# Binder variants against a gliding motility-associated C-terminal domain protein

The target is the gliding motility-associated C-terminal domain protein from Capnocytophaga.

Target sequence: MSDAPLCESVRDLNIEYYPPVKITNTSISNDLNLLKVKVEGGKERYTVYFCSAQYHTAEEAKSHYVQKVEDVKAGDEVTYFVQKTDYEEENPDTGKVEKKIRVYVEDSKGELKEENGGKEACGHSVFLYKEFVDVVIPNYFTPNGDGQYDTWAPLNLASYPNAETVIYDRYGRKIATLNNKEEWDGTYGGEALPTGDYWFILRLNEPDDNRTFKGHFTLYR

Starting binder sequence: MLKDVEWYFEVVPLENGLQHVYIRLINSDNELLETLSFTAPADTSDFEEFDEAEEAVEEAKRKSQ

A model of the two together, with the target as the first chain:
């Protein structure tokens, strides 16, 4: 979601018009850890502030930011690592908990215009909200046919239709490849593999979420 | 309790050849206990990532009484 531009400016003689400063592209990963934005309009360079969505004014954003990025060029991608402690709210329509971050951007004209209480500053802000649904990586399974933990796969991949998990043995041999719906039963070539540790690499493969998960898990027979 | 935990990496690519790595410490019920993190070159080898993570996890275990 975005607010309206905070200002526009027109130069005297030989009119030089700058479009309003705006955030033109945002990307929010399914993981609450990463927010990406791009900025255009106004007069580069920009300063980008990340703060709690509780703050609604330019003055509040500039006084209470968690992260400030200076000297941003038009089209540069600015990244914020969302923290577990960042502000969150329950969505009243769904009941789900969402991280709520305000991103405020100000172009270089803000530096030139603070003498009038910032009236000539060109700024823009959006509030970004995301339902938190985390990928879960099981650390073991027991393929013994009892109906419990008989297969292994990363969980909560419904939002990632192009996700791919590759499983390797301790020698680096690829032993399975899973899509976002498949699970591994602990076999290779029709033979049960032994108790031990196995490696995995999961790639989410989405344009707006390109995280990779890596690690080990244990097969217990 | 962090004494008998497992862990995995969550790797987020960054610009300029960097990556940010989260180490998620989980218990046997897959509940998240703690998250550690660091930023490293994106071409850091798997051995270096695991060694660095293992040291960080052992330090976290010592601090968790």
């Amino acid at each position: 979601m975005s607010d309206a531009p905070l200002c526009e400016s027109v130069r005297d003689l030989n009119i030089e018009y700058y479009p309003p400063v705006k955030i033109t592209n945002t990307s929010i990963s399914n993981d609450l850890n990463l927010l990406k934005v791009k900025v255009e309009g106004g007069k580069e360079r920009y300063t980008v502030y990340f703060c709690s969505a509780q703050y609604h004014t330019a003055e509040e954003a500039k006084s209470h930011y968690v992260q400030k990025v200076e000297d941003v060029k038009a089209g540069d991608e600015v990244t914020y690592f969302v923290q577990k402690t960042d502000y969150e709210e329950e969505n009243p329509d769904t009941g789900k908990v969402e991280k709520k971050i305000r991103v405020y951007v100000e172009d270089s004209k803000g530096e030139l215009k603070e003498e009038n209480g910032g009236k000539e500053a060109c700024g823009h802000s959006v509030f970004l909200y995301k339902e938190f649904v985390d990928v879960v990586i099981p650390n073991y399974f027991t393929p013994n046919g009892d109906g419990q933990y008989d297969t292994w796969a990363p969980l909560n991949l419904a939002s990632y239709p192009n996700a791919e998990t590759v499983i390797y043995d301790r020698y680096g041999r690829k032993i399975a490849t899973l899509n976002n719906k498949e699970e591994w039963d602990g076999t290779y070539g029709g033979e049960a593999l032994p108790t031990g540790d196995y490696w995995f690499i999961l790639r989410l493969n989405e344009p707006d979420d390109n995280r990779t998960f890596k690690g080990h898990f244990t097969l217990y027979r | 309790m962090l004494k008998d935990v497992e862990w995995y990496f969550e790797v987020v690519p960054l610009e300029n050849g960097l990556q940010h790595v989260y180490i998620r410490l989980i218990n046997s019920d897959n509940e998240l206990l703690e998250t550690l993190s660091f930023t490293a070159p994106a071409d850091t080898s798997d051995f270096e990532e695991f060694d660095e993570a293992e040291e960080a996890v052992e330090e976290a275990k010592r601090k968790s009484q």

Every structure and every binding effect described here is computed, not measured.

1. The first variant, E6Y/F9P/E15S, changes three residues on the binder's first strand. When it is applied, contact with the target is predicted to weaken. Neither the parent sequence nor the variant settles into a trustworthy modelled pose, so no contacts can be compared. Proline lacks the backbone NH that strands use for hydrogen bonding, which may make Pro9 costly, but the three changes are not separated. The parent sequence stays.

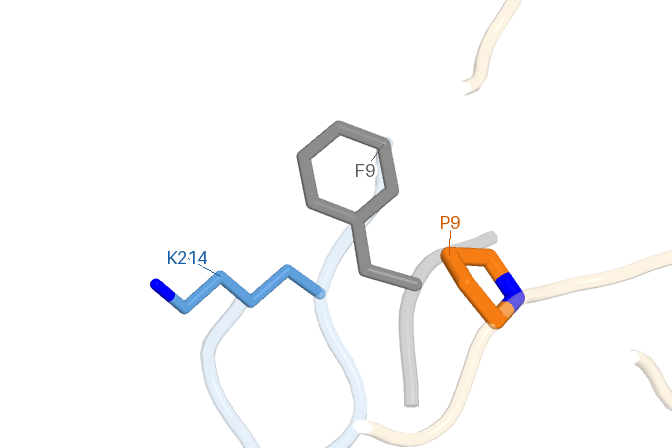
F9P in close-up, with the old side chain in gray, the new one in orange and the target's Lys214 in blue. These views use one predicted model apiece and draw its polar contacts as dashes; the description keeps to bonds found in a majority of the models.

2. The next variant, E49L/F50M, alters two neighboring residues in a binder loop. Predicted binding to the target, given this pair, drops. Again neither sequence has a dependable pose, so the contacts offer no explanation. The variant is set aside.

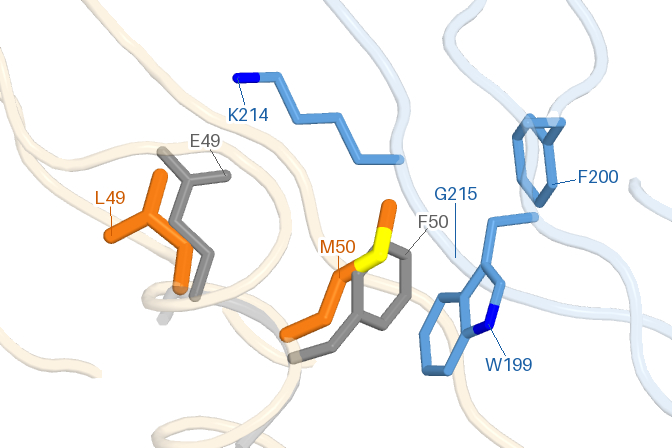
E49L and F50M near the target's Trp199, Phe200, Lys214 and Gly215, with the old binder laid onto the new pose.

3. Here E6H/Y8F/F50Y combines two strand 1 changes with one in the loop. Versus the parent sequence, this variant is predicted to bind better, and a well-defined pose now appears. His6 lies against the target's Asn139, and its side chain hydrogen-bonds to the backbone of the target's His216. Phe8 rests on the target's Ile137 and Phe213, a greasy match that plausibly helps, while Tyr50 only grazes Trp199. The three changes arrive together, so none can be credited alone. This variant becomes the parent sequence.

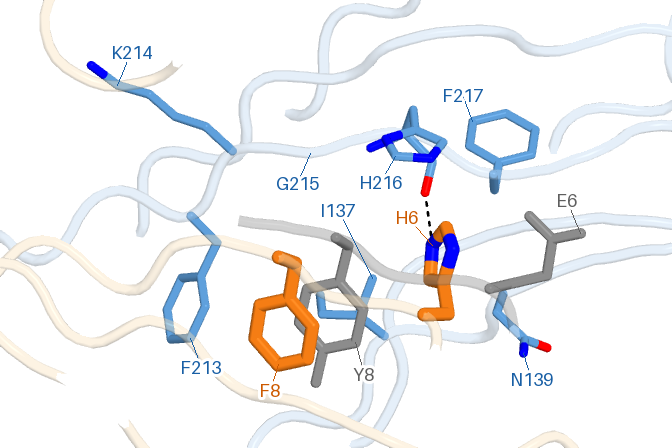
Y8F and E6H beside target residues including Ile137, Asn139, Phe213 and His216.

4. E10H is a single change in the middle of strand 1. When it is applied, contact with the target should weaken, according to the prediction. In the parent sequence, Glu10 forms a salt bridge with the target's Arg211 and also touches Phe213. The histidine variant has no reliable pose. Losing the negative charge opposite Arg211 is a likely reason. Glu10 is kept.

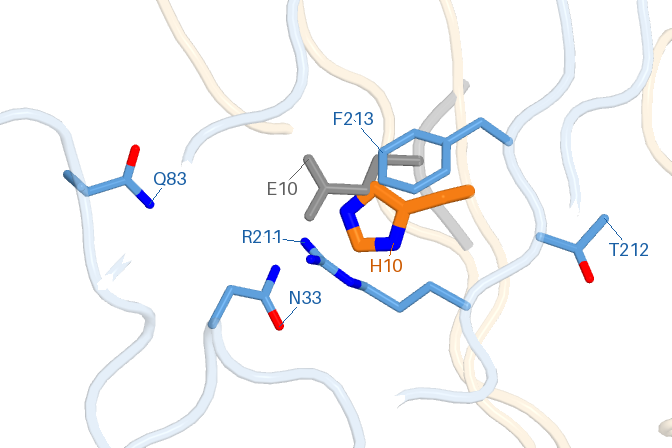
E10H in close-up, with target residues including Arg211, Thr212 and Phe213.

5. E10N/P13H changes the same strand 1 position and another near the strand's end. Predicted binding to the target, given both changes, drops. Glu10 again gives up its salt bridge with Arg211, this time for a neutral amide, and Pro13 gives up its contact with the target's Asn210. No clear pose remains. Loss of charge at position 10 may again matter, though His13 could contribute. The parent sequence is unchanged.

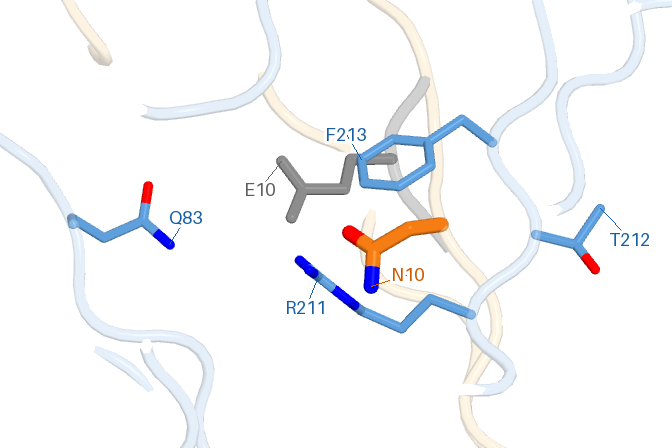
E10N in close-up, with the target's Gln83, Arg211, Thr212 and Phe213.

6. V11T/E49K pairs a strand 1 change with one in the loop. Versus the parent sequence, the variant is predicted to bind far worse. Val11 shares a backbone-to-backbone hydrogen bond with the target's Thr212 and rests on Thr212 and Lys214, while Glu49 forms a salt bridge with Lys214. The variant loses its defined pose. Lys49 would bring like charge toward Lys214, a probable penalty, but the effect of Thr11 is not isolated. Neither change is carried forward.

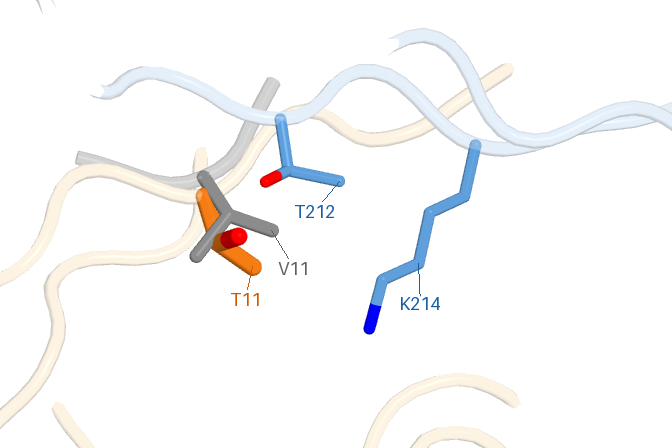
V11T near the target's Thr212 and Lys214, with the variant laid onto the earlier design's pose.

7. F8V/E10K makes two changes on strand 1. When they are applied, contact with the target is predicted to weaken greatly. Phe8 covers the target's Ile137 and Phe213, and Glu10 pairs with Arg211; with Val8 and Lys10 the pose is no longer defined. Lysine would set positive charge against positive charge at Arg211, and valine offers less greasy surface than phenylalanine. Either could be responsible. The parent sequence stays.

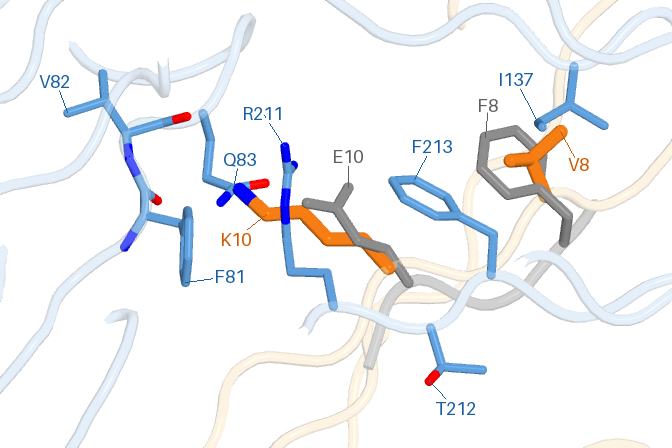
E10K and F8V near target residues including Ile137, Arg211 and Phe213, with the variant laid onto the earlier design's pose.

8. V12E/E15N/H20S spans strand 1 and the start of strand 2. Predicted binding to the target, given these three changes, stays about level. Val12 touches the target's Phe81 and Arg211; Glu12 keeps only Arg211. Positions 15 and 20 have no steady target contact before or after. The pose shifts: the side chain of His6 gains a hydrogen bond to Asn139, while Asp46 and Glu49 lose their salt bridges with Lys214. These gains and losses may offset one another. With no predicted advantage, the variant is not adopted.

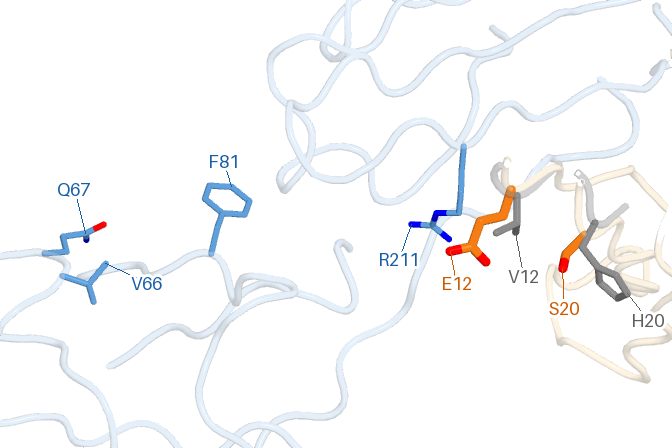
V12E and H20S, with the target's Val66, Gln67, Phe81 and Arg211.

9. Y22E is a single change on strand 2. Versus the parent sequence, it is predicted to bind worse. Tyr22 hydrogen-bonds to the target's Gln67, and the glutamate variant has no dependable pose. Loss of the tyrosine's contact is a reasonable suspicion, but no more than that. Tyr22 stays for now.

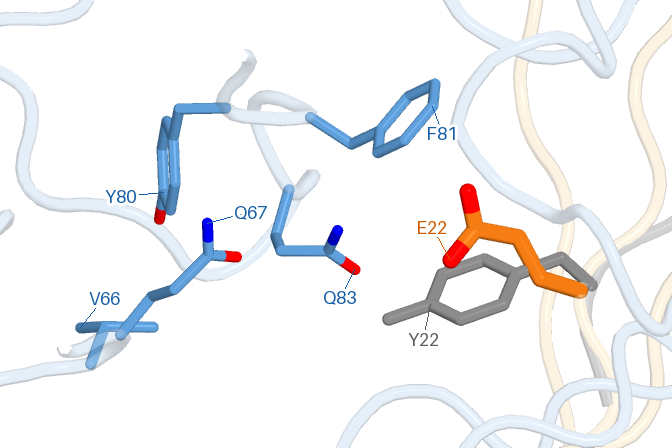
Y22E in close-up, with target residues including Gln67, Tyr80 and Phe81.

10. F9Y/I26F changes one residue on strand 1 and one on strand 2. When both are applied, contact with the target is predicted to strengthen. Tyr9 keeps what Phe9 had: a backbone-to-backbone hydrogen bond with the target's Lys214 and side-chain contact with the same residue. Ile26 only brushes Ile137, whereas Phe26 rests against the target's Val133. That added hydrophobic contact may help, but the two changes are not tested apart. This variant becomes the parent sequence.

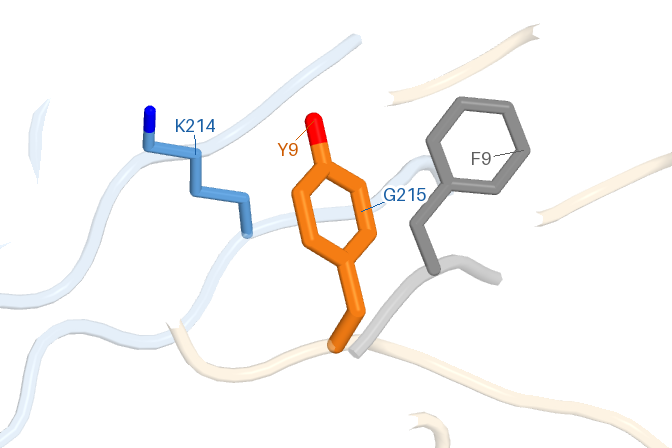
F9Y in close-up, with the target's Lys214 and Gly215.

11. N30G/E49D places both changes in binder loops. Predicted binding to the target, given this pair, drops sharply. Asn30 has no steady target contact, while Glu49 forms a salt bridge with Lys214. The variant loses its clear pose. Aspartate keeps the charge on a shorter side chain, and glycine loosens the backbone; which matters more is unresolved. The parent sequence holds.

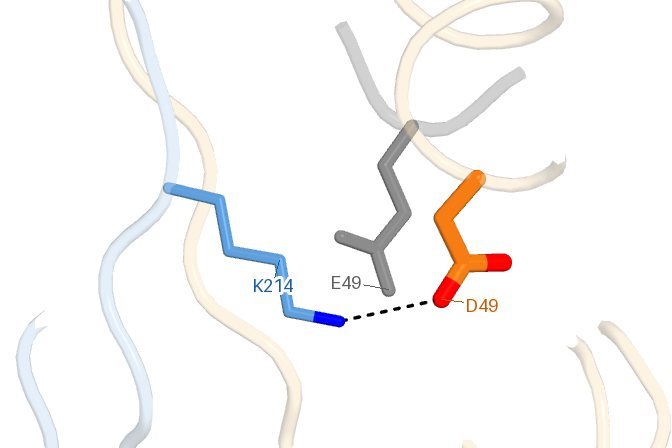
E49D in close-up, with the target's Lys214.

12. R24W/D46E/E49K touches strand 2 once and the loop twice. Versus the parent sequence, the variant is predicted to bind far worse. Arg24 makes only slight contact with the target's Phe81 and Phe132, but Asp46 and Glu49 both form salt bridges with Lys214. No settled pose survives. Reversing the charge at position 49 is a plausible cause, as in the earlier variant carrying Lys49, yet here too it has company. All three changes are dropped.

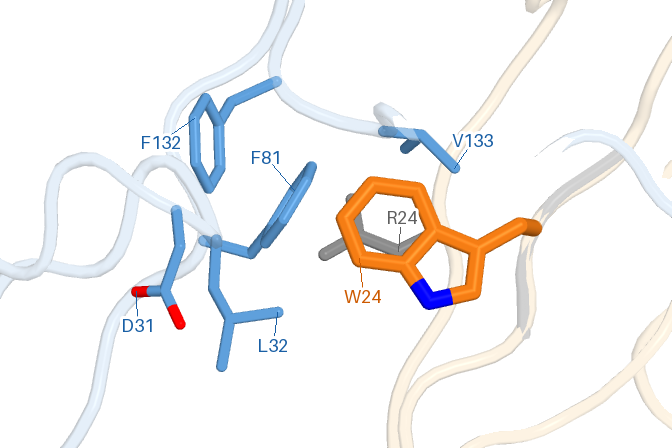
R24W near target residues including Phe81, Phe132 and Val133, with the variant laid onto the earlier design's pose.

13. E10I returns to the middle of strand 1 with a single change. When it is applied, contact with the target is predicted to strengthen markedly. In the current parent sequence, Glu10 touches Phe213 but no longer shows its salt bridge with Arg211. Ile10 reaches Phe81, Arg211 and Phe213. A greasy side chain probably suits the two phenylalanines better than a charged one. The pose also shifts, and the side chain of Tyr22 gains a hydrogen bond to the backbone of the target's Thr79. Ile10 is carried forward.

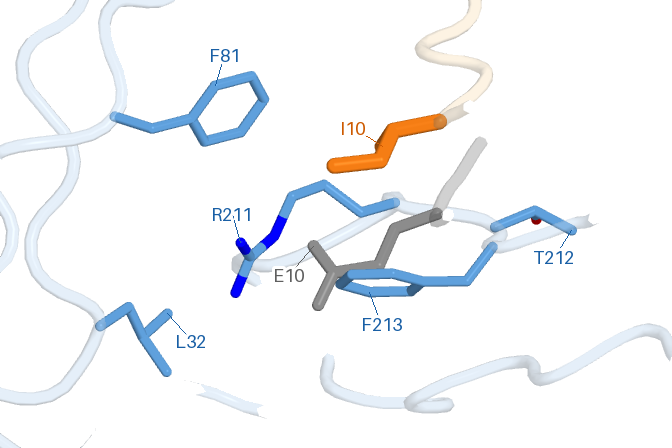
E10I in close-up, with target residues including Phe81, Arg211 and Phe213.

14. Y22E/E49D joins a strand 2 change to a loop change, both seen before in other settings. Predicted binding to the target, given the pair, rises. Locally, contacts are lost: Tyr22 leaves Gln67, Phe81 and Thr79, and Asp49 only skims Trp199 and His216 where Glu49 held Lys214. Tyr50 also leaves His216. But the pose shifts, and the binder's first residues engage: Met1 hydrogen-bonds through its backbone to Tyr220, Leu2 rests on Tyr140, and Lys3 forms a salt bridge with Asp197. These gains may outweigh the losses, though the contacts do not show which change brings them. This variant becomes the parent sequence.

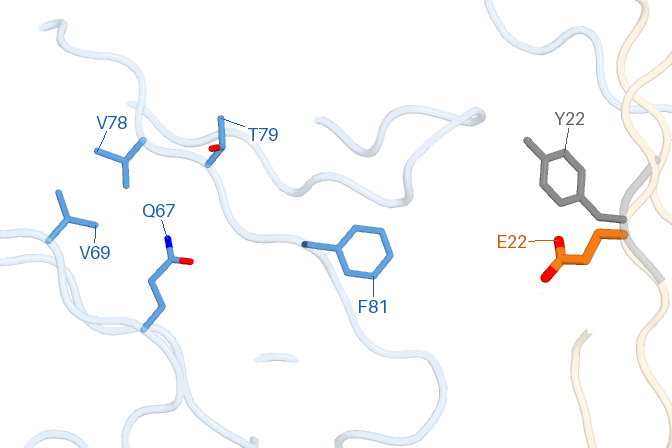
Y22E in close-up, with target residues including Gln67, Thr79 and Phe81.

15. T39V is a single change on strand 3. Versus the parent sequence, it is predicted to bind far worse. Neither Thr39 nor Val39 has a steady target contact. The pose shifts, but the contacts do not explain the size of the loss. Thr39 is retained.

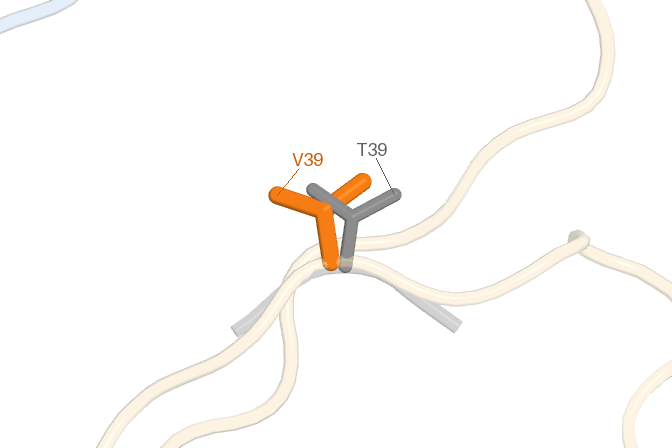
T39V in close-up, with the old binder laid onto the new pose and no target residue near enough to be drawn.

The overall best is therefore the Y22E/E49D variant from paragraph 14, predicted to bind far better than the starting binder.

Final binder sequence: MLKDVHWFYIVVPLENGLQHVEIRLFNSDNELLETLSFTAPADTSDFEDYDEAEEAVEEAKRKSQ

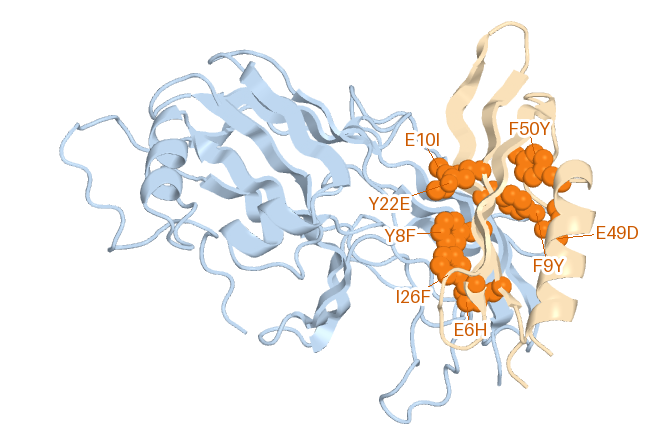
The whole final complex, with the target in pale blue, the binder in pale orange and the side chains that differ from the start as orange spheres.

What this target wants, as far as the predictions go, is a binder whose first strand carries the interface. Position 8 favors a large greasy side chain against Ile137 and Phe213. Position 10 favors isoleucine beside Arg211 and Phe213; glutamate is workable there, while histidine and asparagine fare worse, as does lysine in a paired change. Positions 9 and 11 supply backbone hydrogen bonds to Lys214 and Thr212, so proline at 9 looks risky, though it was tried only in company. His6 suits Asn139, and Pro13 meets Asn210.

Around this strand, Lys3 pairs with Asp197 and Asp46 with Lys214, while Phe47 fits against Tyr168, Gly172 and Trp199, and Tyr50 contacts Lys214. Near Lys214, the predictions favor avoiding added positive charge: both variants with Lys49 fare far worse, though never with that change alone. Positions 22 and 49 depend on context, since Glu22 and Asp49 each appear in both a losing and a winning variant. Thr39 is a caution that a residue without target contact can still matter.